The binder covered a helical surface of bacterial small ribosomal subunit protein bS20, where charged side chains lay among leucine, isoleucine and methionine residues. It was a nanobody of 118 residues, and it reached this surface with its three loops, CDR1, CDR2 and CDR3. Every structure and outcome described here was a computational prediction, with no experimental measurement behind it.

Target sequence: MPIIKSAIKRVRVEARRQKRNTITKNRYKELVKEFTALIGNGKTDEAAKLFPIVQKSLDMAVKKNLLHKNNVARKKSSLAKMLGNKPAANTETKPAAKKAPAKKEA

Starting binder sequence: EVQLQESGGGLVQAGGSLRLSCAASGSDDDDFRTGWYRQAPGKQREVVAVIGVMYLPTYVDSVKGRFTISRDNAKNTVYLQMNSLKPEDTAVYYCNVRYLLGDTEDEWGKGTLVTVSS

Predicted complex (target, then binder):
Amino acid sequence: MPIIKSAIKRVRVEARRQKRNTITKNRYKELVKEFTALIGNGKTDEAAKLFPIVQKSLDMAVKKNLLHKNNVARKKSSLAKMLGNKPAANTETKPAAKKAPAKKEA
Amino acid sequence: EVQLQESGGGLVQAGGSLRLSCAASGSDDDDFRTGWYRQAPGKQREVVAVIGVMYLPTYVDSVKGRFTISRDNAKNTVYLQMNSLKPEDTAVYYCNVRYLLGDTEDEWGKGTLVTVSS
Repeated sequence: MPIIKSAIKRVRVEARRQKRNTITKNRYKELVKEFTALIGNGKTDEAAKLFPIVQKSLDMAVKKNLLHKNNVARKKSSLAKMLGNKPAANTETKPAAKKAPAKKEA
Repeated sequence: EVQLQESGGGLVQAGGSLRLSCAASGSDDDDFRTGWYRQAPGKQREVVAVIGVMYLPTYVDSVKGRFTISRDNAKNTVYLQMNSLKPEDTAVYYCNVRYLLGDTEDEWGKGTLVTVSS
């Protein structure tokens, strides 16, 4: 029966897919952990250098259907806030976050 | 296609020091992280020290304060400075490369033997 050969091929294809998906999942989890650790150790400049790689790893997980795009968008925003999302790499916080009383600046 | 070559192992008395080196060749892209693992006879391979992409080192508790991992990007080499060695540090030490992106499996060196005598 040709069905038996087809079933064997499908088992091997699925096993390879699962292995690749596991590697991709481990990569983004590890990168997020390293990013968070850099922030927690005050190494914000290093975290900023890692951030594009973290974003790419999350995008790969979306491409492989391991994460949903809306969840990744929320995660990216959260990680960006940890950096302060500012080029000012100094200790000086610009006058209390722009002194915006309740309005947004542009 | 990173190829890893460990060196610096050997026999040393307890309390002594060794410096292990791991030279990476084949691909000069630094989009990977590196670390040292060890395997004592009859035991599973365990992590010793990992240095992340941005040089943030992590150590297993049993070597903290005694071992220091470092990376020299100019030489594409990772070092493990091992001080205050104990007999329980006796193992084969392996260098590891983990790619940051994609789904390529880790690369491993062949290992270098470290023997610490009483």

Residues were numbered sequentially along each chain, without an antibody numbering scheme. In the starting model, the binder's CDR1 paired Arg33 with target Glu30 and Glu34, while CDR2 lay against target Glu34, Leu38 and Leu50. CDR3 spanned a patch that included target Lys19, Arg27, Ile53, Met60 and Lys64.

A script chose the replacements, all in the binder. Each mutant was made from the incumbent, the best design up to that point, and compared with it.

## Mutant 1: position 100

The replacement p.Leu100Met, in CDR3, was predicted to be harmful. Binder Leu100 had rested against target Ile53, whereas the mutant could not be placed reliably on the target. Methionine is also hydrophobic, though unbranched and more flexible, and without a dependable model the cause remained open. The starting design stayed.

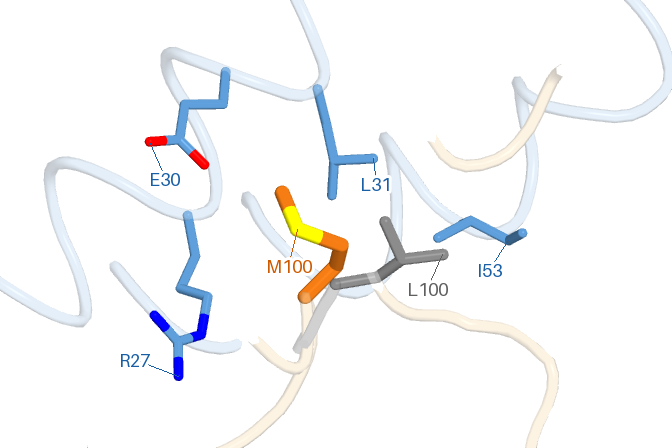
The site of p.Leu100Met, with the old side chain in gray, the new one in orange, and target Arg27, Glu30, Leu31 and Ile53 in blue. These views use one predicted model apiece and draw its polar contacts as dashes; the text follows the consensus of the predictions, so the two can differ.

## Mutant 2: position 104

Also in CDR3, p.Thr104Tyr was predicted to be very harmful and was dropped. The backbone of binder Thr104 had hydrogen-bonded to target Arg27, but the mutant's position was uncertain. Tyrosine offers the same backbone groups, so its bulky ring may have unsettled this version of the loop.

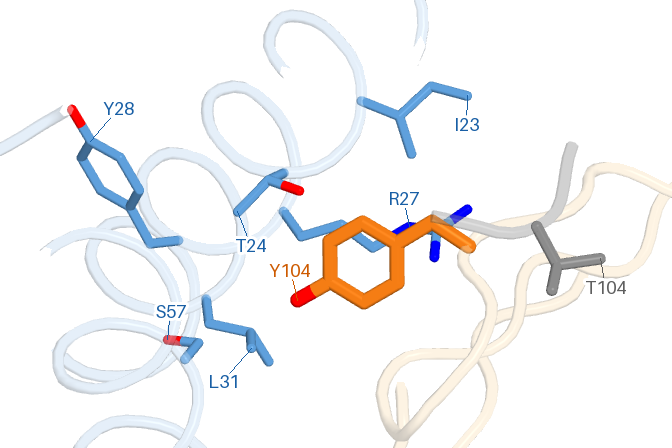
The p.Thr104Tyr mutant laid onto the earlier pose, near target Ile23, Thr24 and Arg27.

## Mutant 3: position 103

For p.Asp103Glu, the prediction was strongly harmful. Binder Asp103, in CDR3, had lain against target Arg20 and formed a salt bridge, a pairing of opposite charges, with target Lys64. The mutant gave no trustworthy arrangement and was discarded. Glutamate keeps the charge but is one carbon longer, suggesting that geometry mattered too.

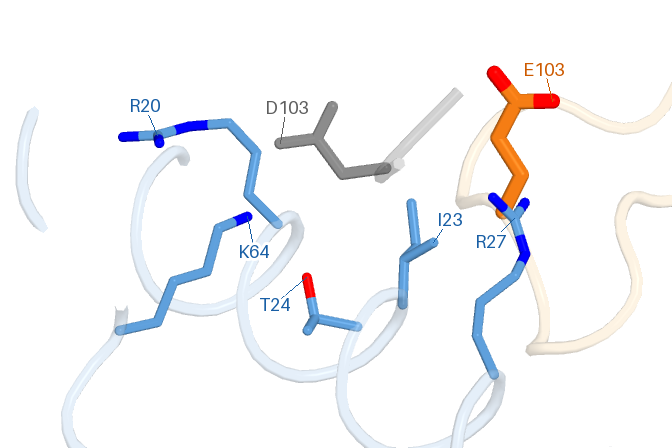
The p.Asp103Glu mutant superimposed on the earlier pose, with target Arg20, Arg27 and Lys64.

## Mutant 4: positions 54, 55 and 99

Together, p.Met54Ala and p.Tyr55Gly in CDR2 and p.Tyr99Phe in CDR3 were predicted to be helpful, and this mutant became the incumbent.

Binder Ala54 gave up methionine's contacts with target Leu38 and Lys49, kept those with Glu46 and Leu50, and gained a backbone hydrogen bond to Glu34. Binder Tyr55 had made no lasting contact; Gly55 grazed target Glu34, and neighboring Leu56 now leaned on it too. Binder Phe99 preserved tyrosine's backbone bond to target Arg27. Smaller side chains may have let CDR2 settle closer, although no single replacement could be credited.

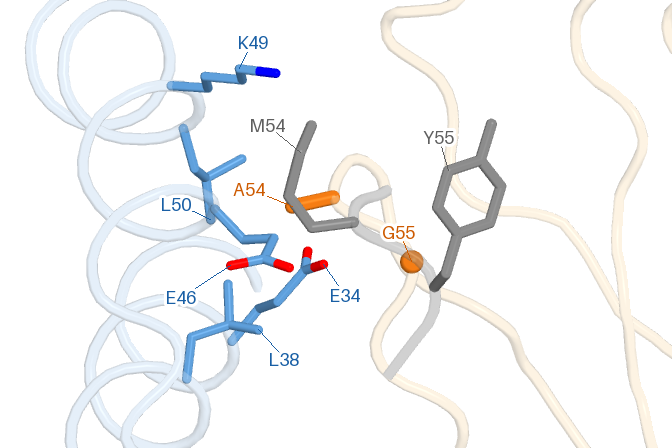
The p.Met54Ala and p.Tyr55Gly replacements beside target Glu34, Leu38, Glu46, Lys49 and Leu50.

## Mutant 5: positions 98 and 101

The CDR3 pair p.Arg98Lys and p.Leu101Val was predicted to be very harmful. Binder Arg98 had formed a salt bridge with target Glu30 while lying against the like-charged Arg27. Binder Leu101 had nestled against target Ile53, Lys56 and Ser57. Both new side chains were shorter and might have fallen short of these partners, but the mutant could not be positioned with confidence. Neither was kept.

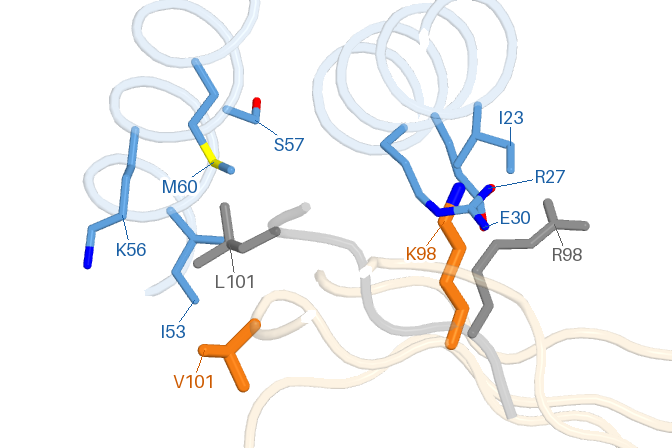
The p.Leu101Val and p.Arg98Lys mutant laid onto the earlier pose, with target Arg27, Glu30, Ile53, Lys56 and Ser57.

## Mutant 6: positions 98 to 100

Combining p.Arg98Ser, p.Phe99Leu and p.Leu100Asn in CDR3 was predicted to be severely harmful, so the incumbent stood. No reliable complex emerged. Serine removed the charge that had paired with target Glu30, and asparagine put a polar group where leucine now met target Arg27 and Leu31. Either could have mattered, as could the change at binder Phe99, whose backbone had bonded to target Arg27.

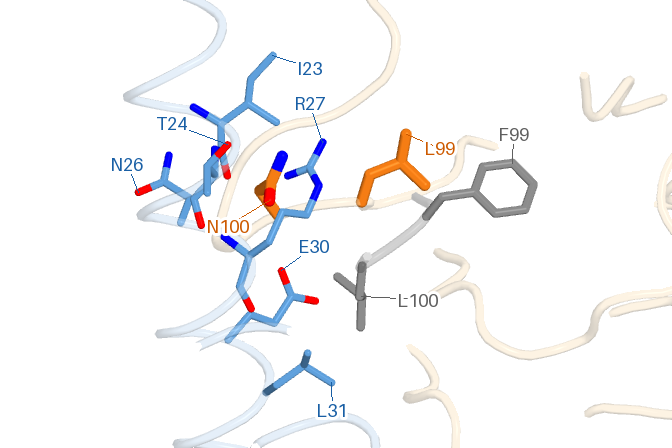
The p.Leu100Asn and p.Phe99Leu replacements, with the mutant laid onto the earlier pose near target Arg27, Glu30 and Leu31.

## Mutant 7: position 100

Applied to the current incumbent, p.Leu100Met was predicted to be helpful and was carried forward. Binder Met100 kept leucine's contacts with target Arg27 and Leu31 and also reached Glu30. Its flexible chain plausibly fitted along the nonpolar parts of these residues.

The same replacement had been predicted to be harmful in the starting design, where binder Leu100 faced target Ile53. Its value evidently depended on the surroundings.

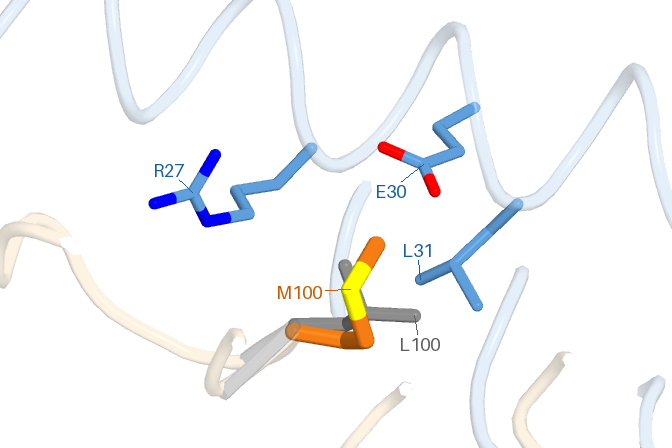
The p.Leu100Met replacement among target Arg27, Glu30 and Leu31.

## Mutant 8: position 98

On its own, p.Arg98Lys was predicted to be very harmful and was set aside. Like arginine, binder Lys98 formed a salt bridge with target Glu30 and lay close to target Arg27, so the contacts did not explain the large loss. Arginine's flat guanidinium group spreads its charge and offers more hydrogen bonds, which may have suited this spot better.

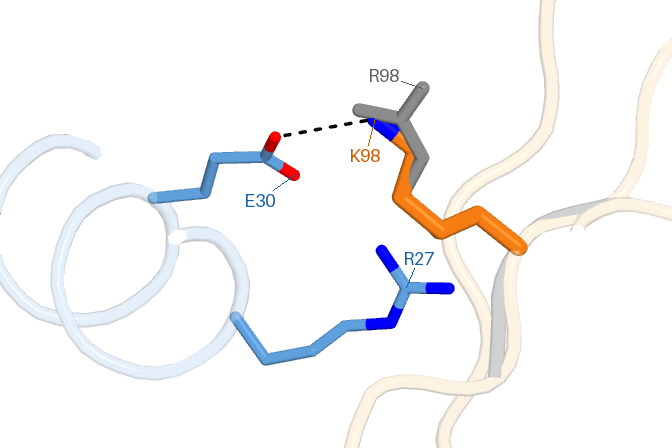
The p.Arg98Lys replacement with target Arg27 and Glu30.

## Mutant 9: positions 30 and 102

Pairing p.Asp30Lys in CDR1 with p.Gly102Ser in CDR3 was predicted to be helpful, and both entered the incumbent. Binder residue 30 had no persistent target contact before or after. Binder Ser102 brushed target Ile23, Arg27 and Met60, as glycine had, but no longer Thr24. Elsewhere, binder Arg98 added close contact with target Glu30. These small differences left the gain largely unexplained, though serine may have stiffened the loop.

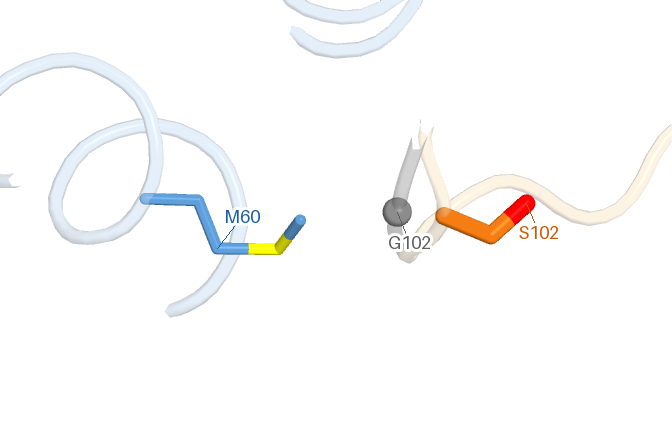
The p.Gly102Ser replacement with target Met60.

## Mutant 10: positions 52 and 55

In CDR2, p.Gly52Phe with p.Gly55Arg was predicted to be highly harmful and was not retained. Binder Phe52 pressed against target Leu31 and Glu34, where glycine had only grazed Glu34. However, binder Gly55 had by now acquired a backbone hydrogen bond to target Glu34, and Arg55 lost it. So did binder Val53 and Ala54. The added bulk probably kept the loop's backbone away from the glutamate, at a cost the new packing could not repay.

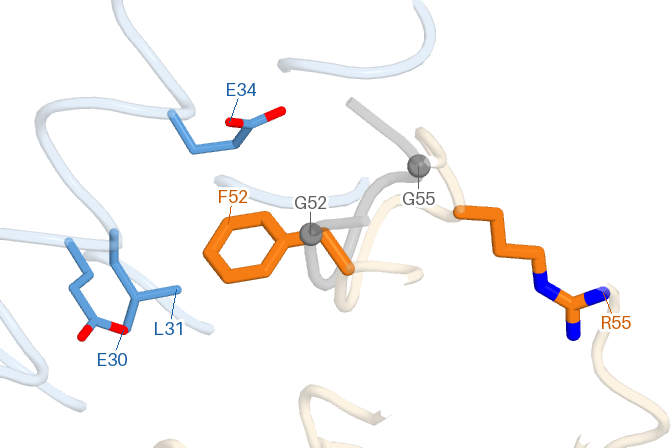
The p.Gly52Phe and p.Gly55Arg replacements near target Glu30, Leu31 and Glu34.

## Mutant 11: position 106

The CDR3 replacement p.Asp106Gln was predicted to be harmful, and aspartate stayed. Binder Asp106 had formed a salt bridge with target Arg27, whereas neutral glutamine found no lasting partner. Binder Arg98 also lost contact with target Arg27, despite new backbone bonds elsewhere. The acid may have both held the target's arginine and eased the repulsion between the two positive charges.

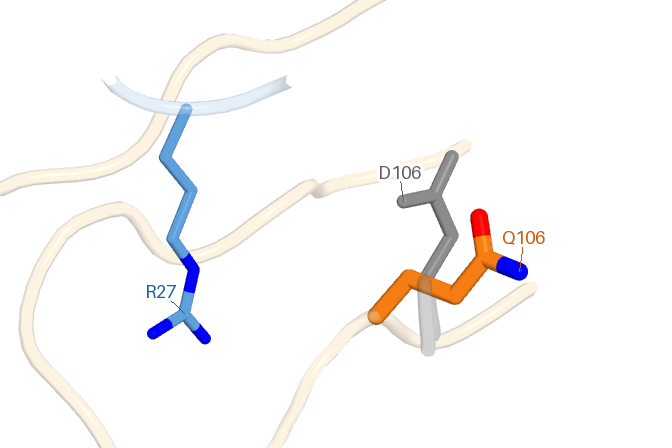
The p.Asp106Gln replacement with target Arg27.

## Mutant 12: positions 102 and 103

Made together in CDR3, p.Ser102Asp and p.Asp103Tyr were predicted to be harmful. Binder Asp102 lost serine's light contacts. Binder Tyr103 lay against target Ile23, Thr24, Arg27 and Met60, but gave up aspartate's salt bridges to Arg20 and Lys64, and binder Leu101 lost target Met60. Apparently neither aromatic packing nor an acid one position earlier made up for these losses. The incumbent remained.

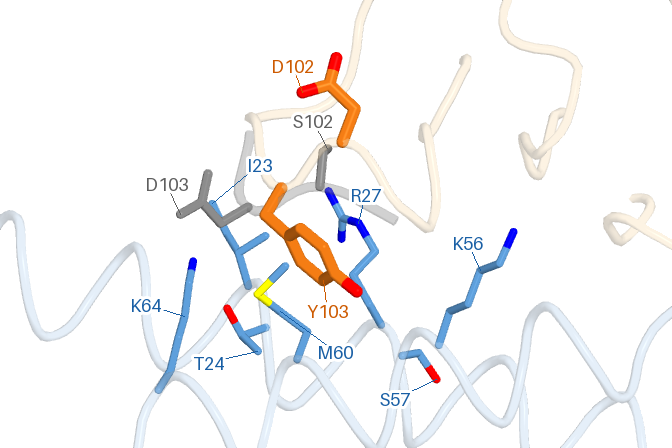
The p.Asp103Tyr and p.Ser102Asp replacements with target Ile23, Thr24, Arg27, Met60 and Lys64.

## Mutant 13: positions 55 and 101

With p.Gly55Ser in CDR2 and p.Leu101Val in CDR3, the predicted effect was very harmful. Binder Ser55 lacked glycine's backbone bond to target Glu34, perhaps because glycine can adopt angles that other residues resist. Binder Val101 left the patch of target Ile53, Lys56, Ser57 and Met60 and merely skimmed Ile23. Both loops lost contacts, so the blame could not be divided, and both replacements were dropped.

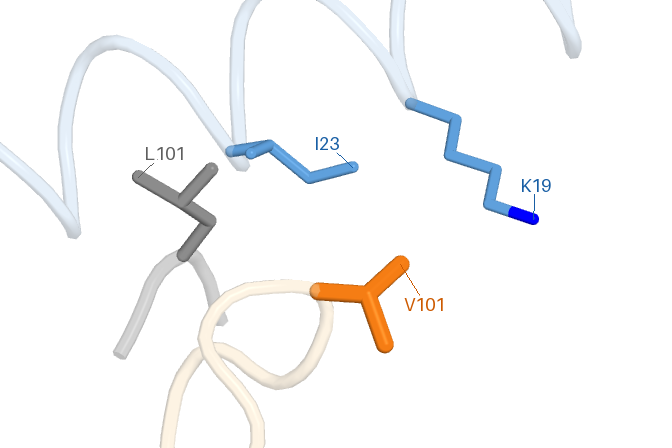
The p.Leu101Val site near target Lys19 and Ile23, with the old binder laid onto the new pose.

## Mutant 14: position 101

Tested alone, p.Leu101Arg was predicted to be harmful and went no further. Leucine had fitted against target Ile53, Lys56, Ser57 and Met60, whereas arginine kept only a faint contact with Ile53. A charged side chain probably suited this partly hydrophobic patch poorly, especially beside a lysine. A new backbone bond from binder Ser102 to target Arg27 did not compensate.

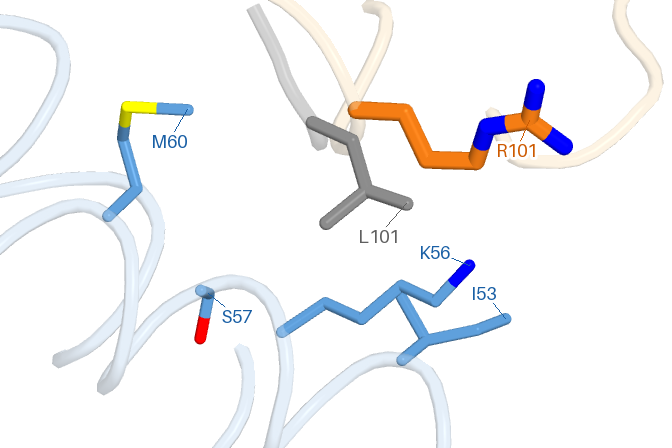
The p.Leu101Arg replacement with target Ile53, Lys56, Ser57 and Met60.

## Mutant 15: positions 54, 100 and 105

The combination of p.Ala54Met, p.Met100Leu and p.Glu105Pro was predicted to be harmful and was discarded. In CDR2, binder Met54 regained target Leu38 and Lys49 and kept its backbone bond to Glu34. In CDR3, Leu100 met the same target residues as methionine, while Pro105 traded a salt bridge with target Lys19 for contact with Ile23. That lost bridge was a plausible cause, although binder Leu56 and Arg98 also lost some packing.

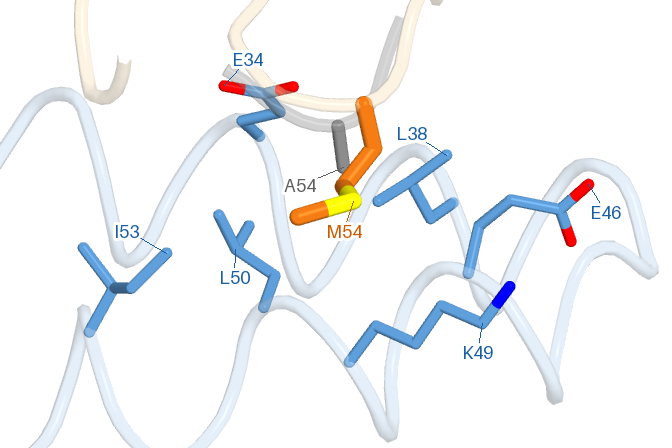
The p.Ala54Met replacement with target Glu34, Leu38, Glu46, Lys49 and Leu50.

## Mutant 16: positions 56, 101 and 104

As a set, p.Leu56Gln, p.Leu101Gln and p.Thr104Tyr were predicted to be harmful, leaving the incumbent in place. Binder Gln56, in CDR2, still met target Glu34 and Leu38. In CDR3, Tyr104 kept the backbone bond to target Arg27, so tyrosine could be accommodated in this background. Binder Gln101 retained target Lys56 but lost Ile53, Ser57 and Met60, making its polarity the likeliest problem.

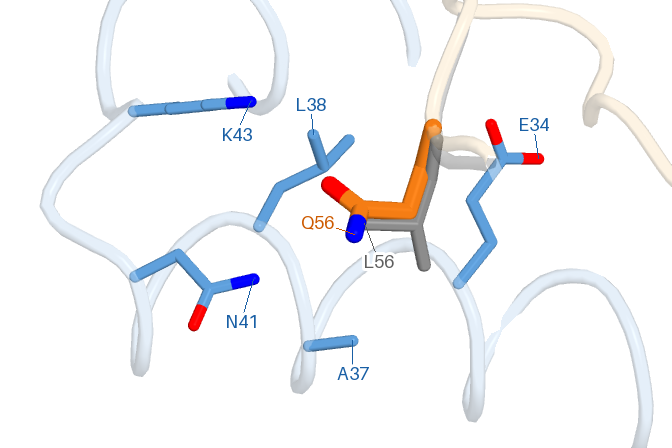
The p.Leu56Gln replacement near target Glu34, Ala37, Leu38 and Asn41.

## Mutant 17: positions 99 and 104

Within CDR3, p.Phe99Asn plus p.Thr104Pro was predicted to be harmful and was not adopted. Binder Asn99 preserved the backbone bond to target Arg27, but Pro104 lost threonine's bond and only glanced that residue. Binder Arg98 also parted from target Arg27. Proline's ring restricts the backbone and may have reshaped the loop, though losing the phenylalanine could have contributed.

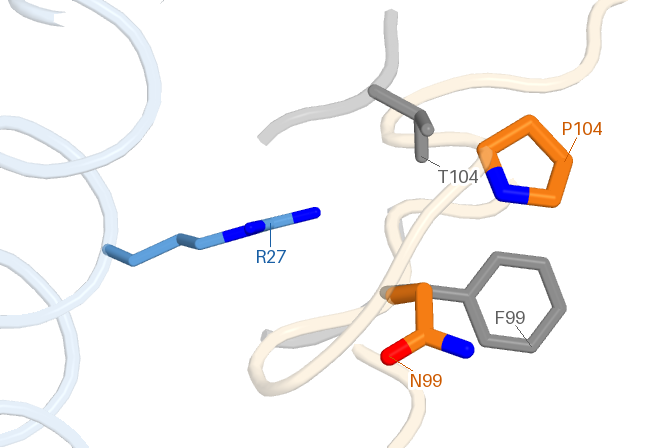
The p.Phe99Asn and p.Thr104Pro replacements with target Arg27.

## Mutant 18: positions 56, 98 and 101

Introducing p.Leu56Ile, p.Arg98His and p.Leu101Val was predicted to be very harmful, and the mutant was dropped. The binder shifted on the target. In CDR2, Ile56 moved from target Glu34 and Leu38 to Leu50. In CDR3, His98 lost the salt bridge to target Glu30, and Val101 left leucine's patch for target Lys19 and Ile23. Weakening several anchors at once probably allowed the slide.

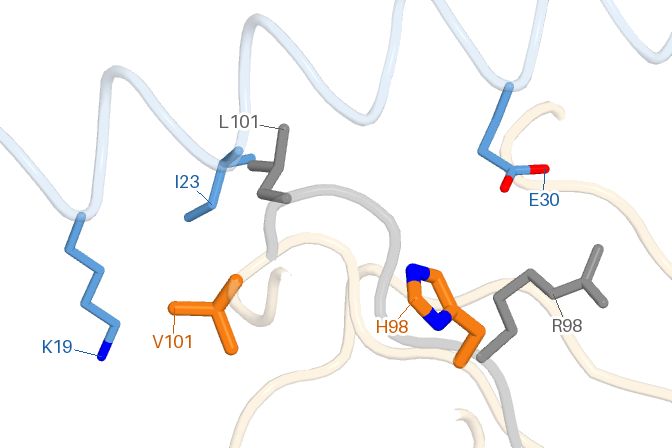
The p.Leu101Val and p.Arg98His replacements near target Lys19, Ile23 and Glu30, with the old binder laid onto the new pose.

## The final design and what the target favored

The best design was mutant 9, which carried p.Asp30Lys, p.Met54Ala, p.Tyr55Gly, p.Tyr99Phe, p.Leu100Met and p.Gly102Ser. It was predicted to be far better than the start, and its interface was modelled with confidence.

Final binder sequence: EVQLQESGGGLVQAGGSLRLSCAASGSDDKDFRTGWYRQAPGKQREVVAVIGVAGLPTYVDSVKGRFTISRDNAKNTVYLQMNSLKPEDTAVYYCNVRFMLSDTEDEWGKGTLVTVSS

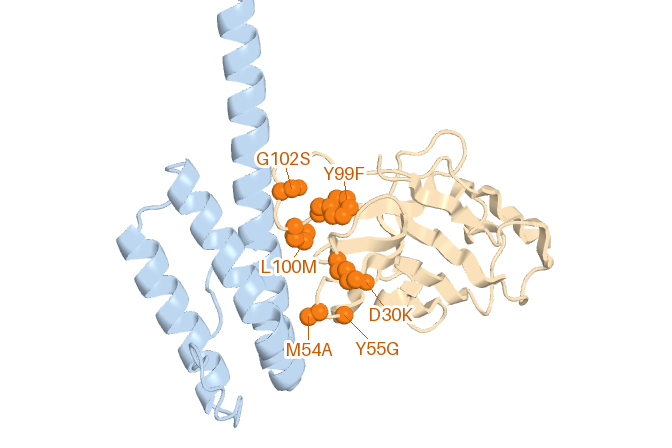
The whole final complex, with the target in pale blue, the binder in pale orange, and side chains that differ from the start as orange spheres.

The predictions favored a compact CDR2, with binder Val53, Ala54 and Gly55 offering their backbone to target Glu34 and Leu56 covering target Leu38. In CDR3 they favored leucine at 101 against target Ile53, Lys56, Ser57 and Met60. Methionine at 100 was preferred once that position faced target Arg27 and Leu31.

They also favored precisely placed charges. Binder Arg98 paired with target Glu30, as did the untested Arg33. Binder Asp103 met target Arg20 and Lys64, Glu105 met Lys19, and Asp106 met Arg27, which also bonded to the binder's backbone at 99 and 104.

The predictions disfavored polar or charged residues at binder position 101 and loss of the CDR3 acids. Mutants with added bulk at 52 or 55, valine at 101 or proline at 104 or 105 also fared poorly, though always alongside other replacements. Even swaps that kept the charge, lysine at 98 or glutamate at 103, were best avoided, since the models appeared to reward side-chain shape as well as charge.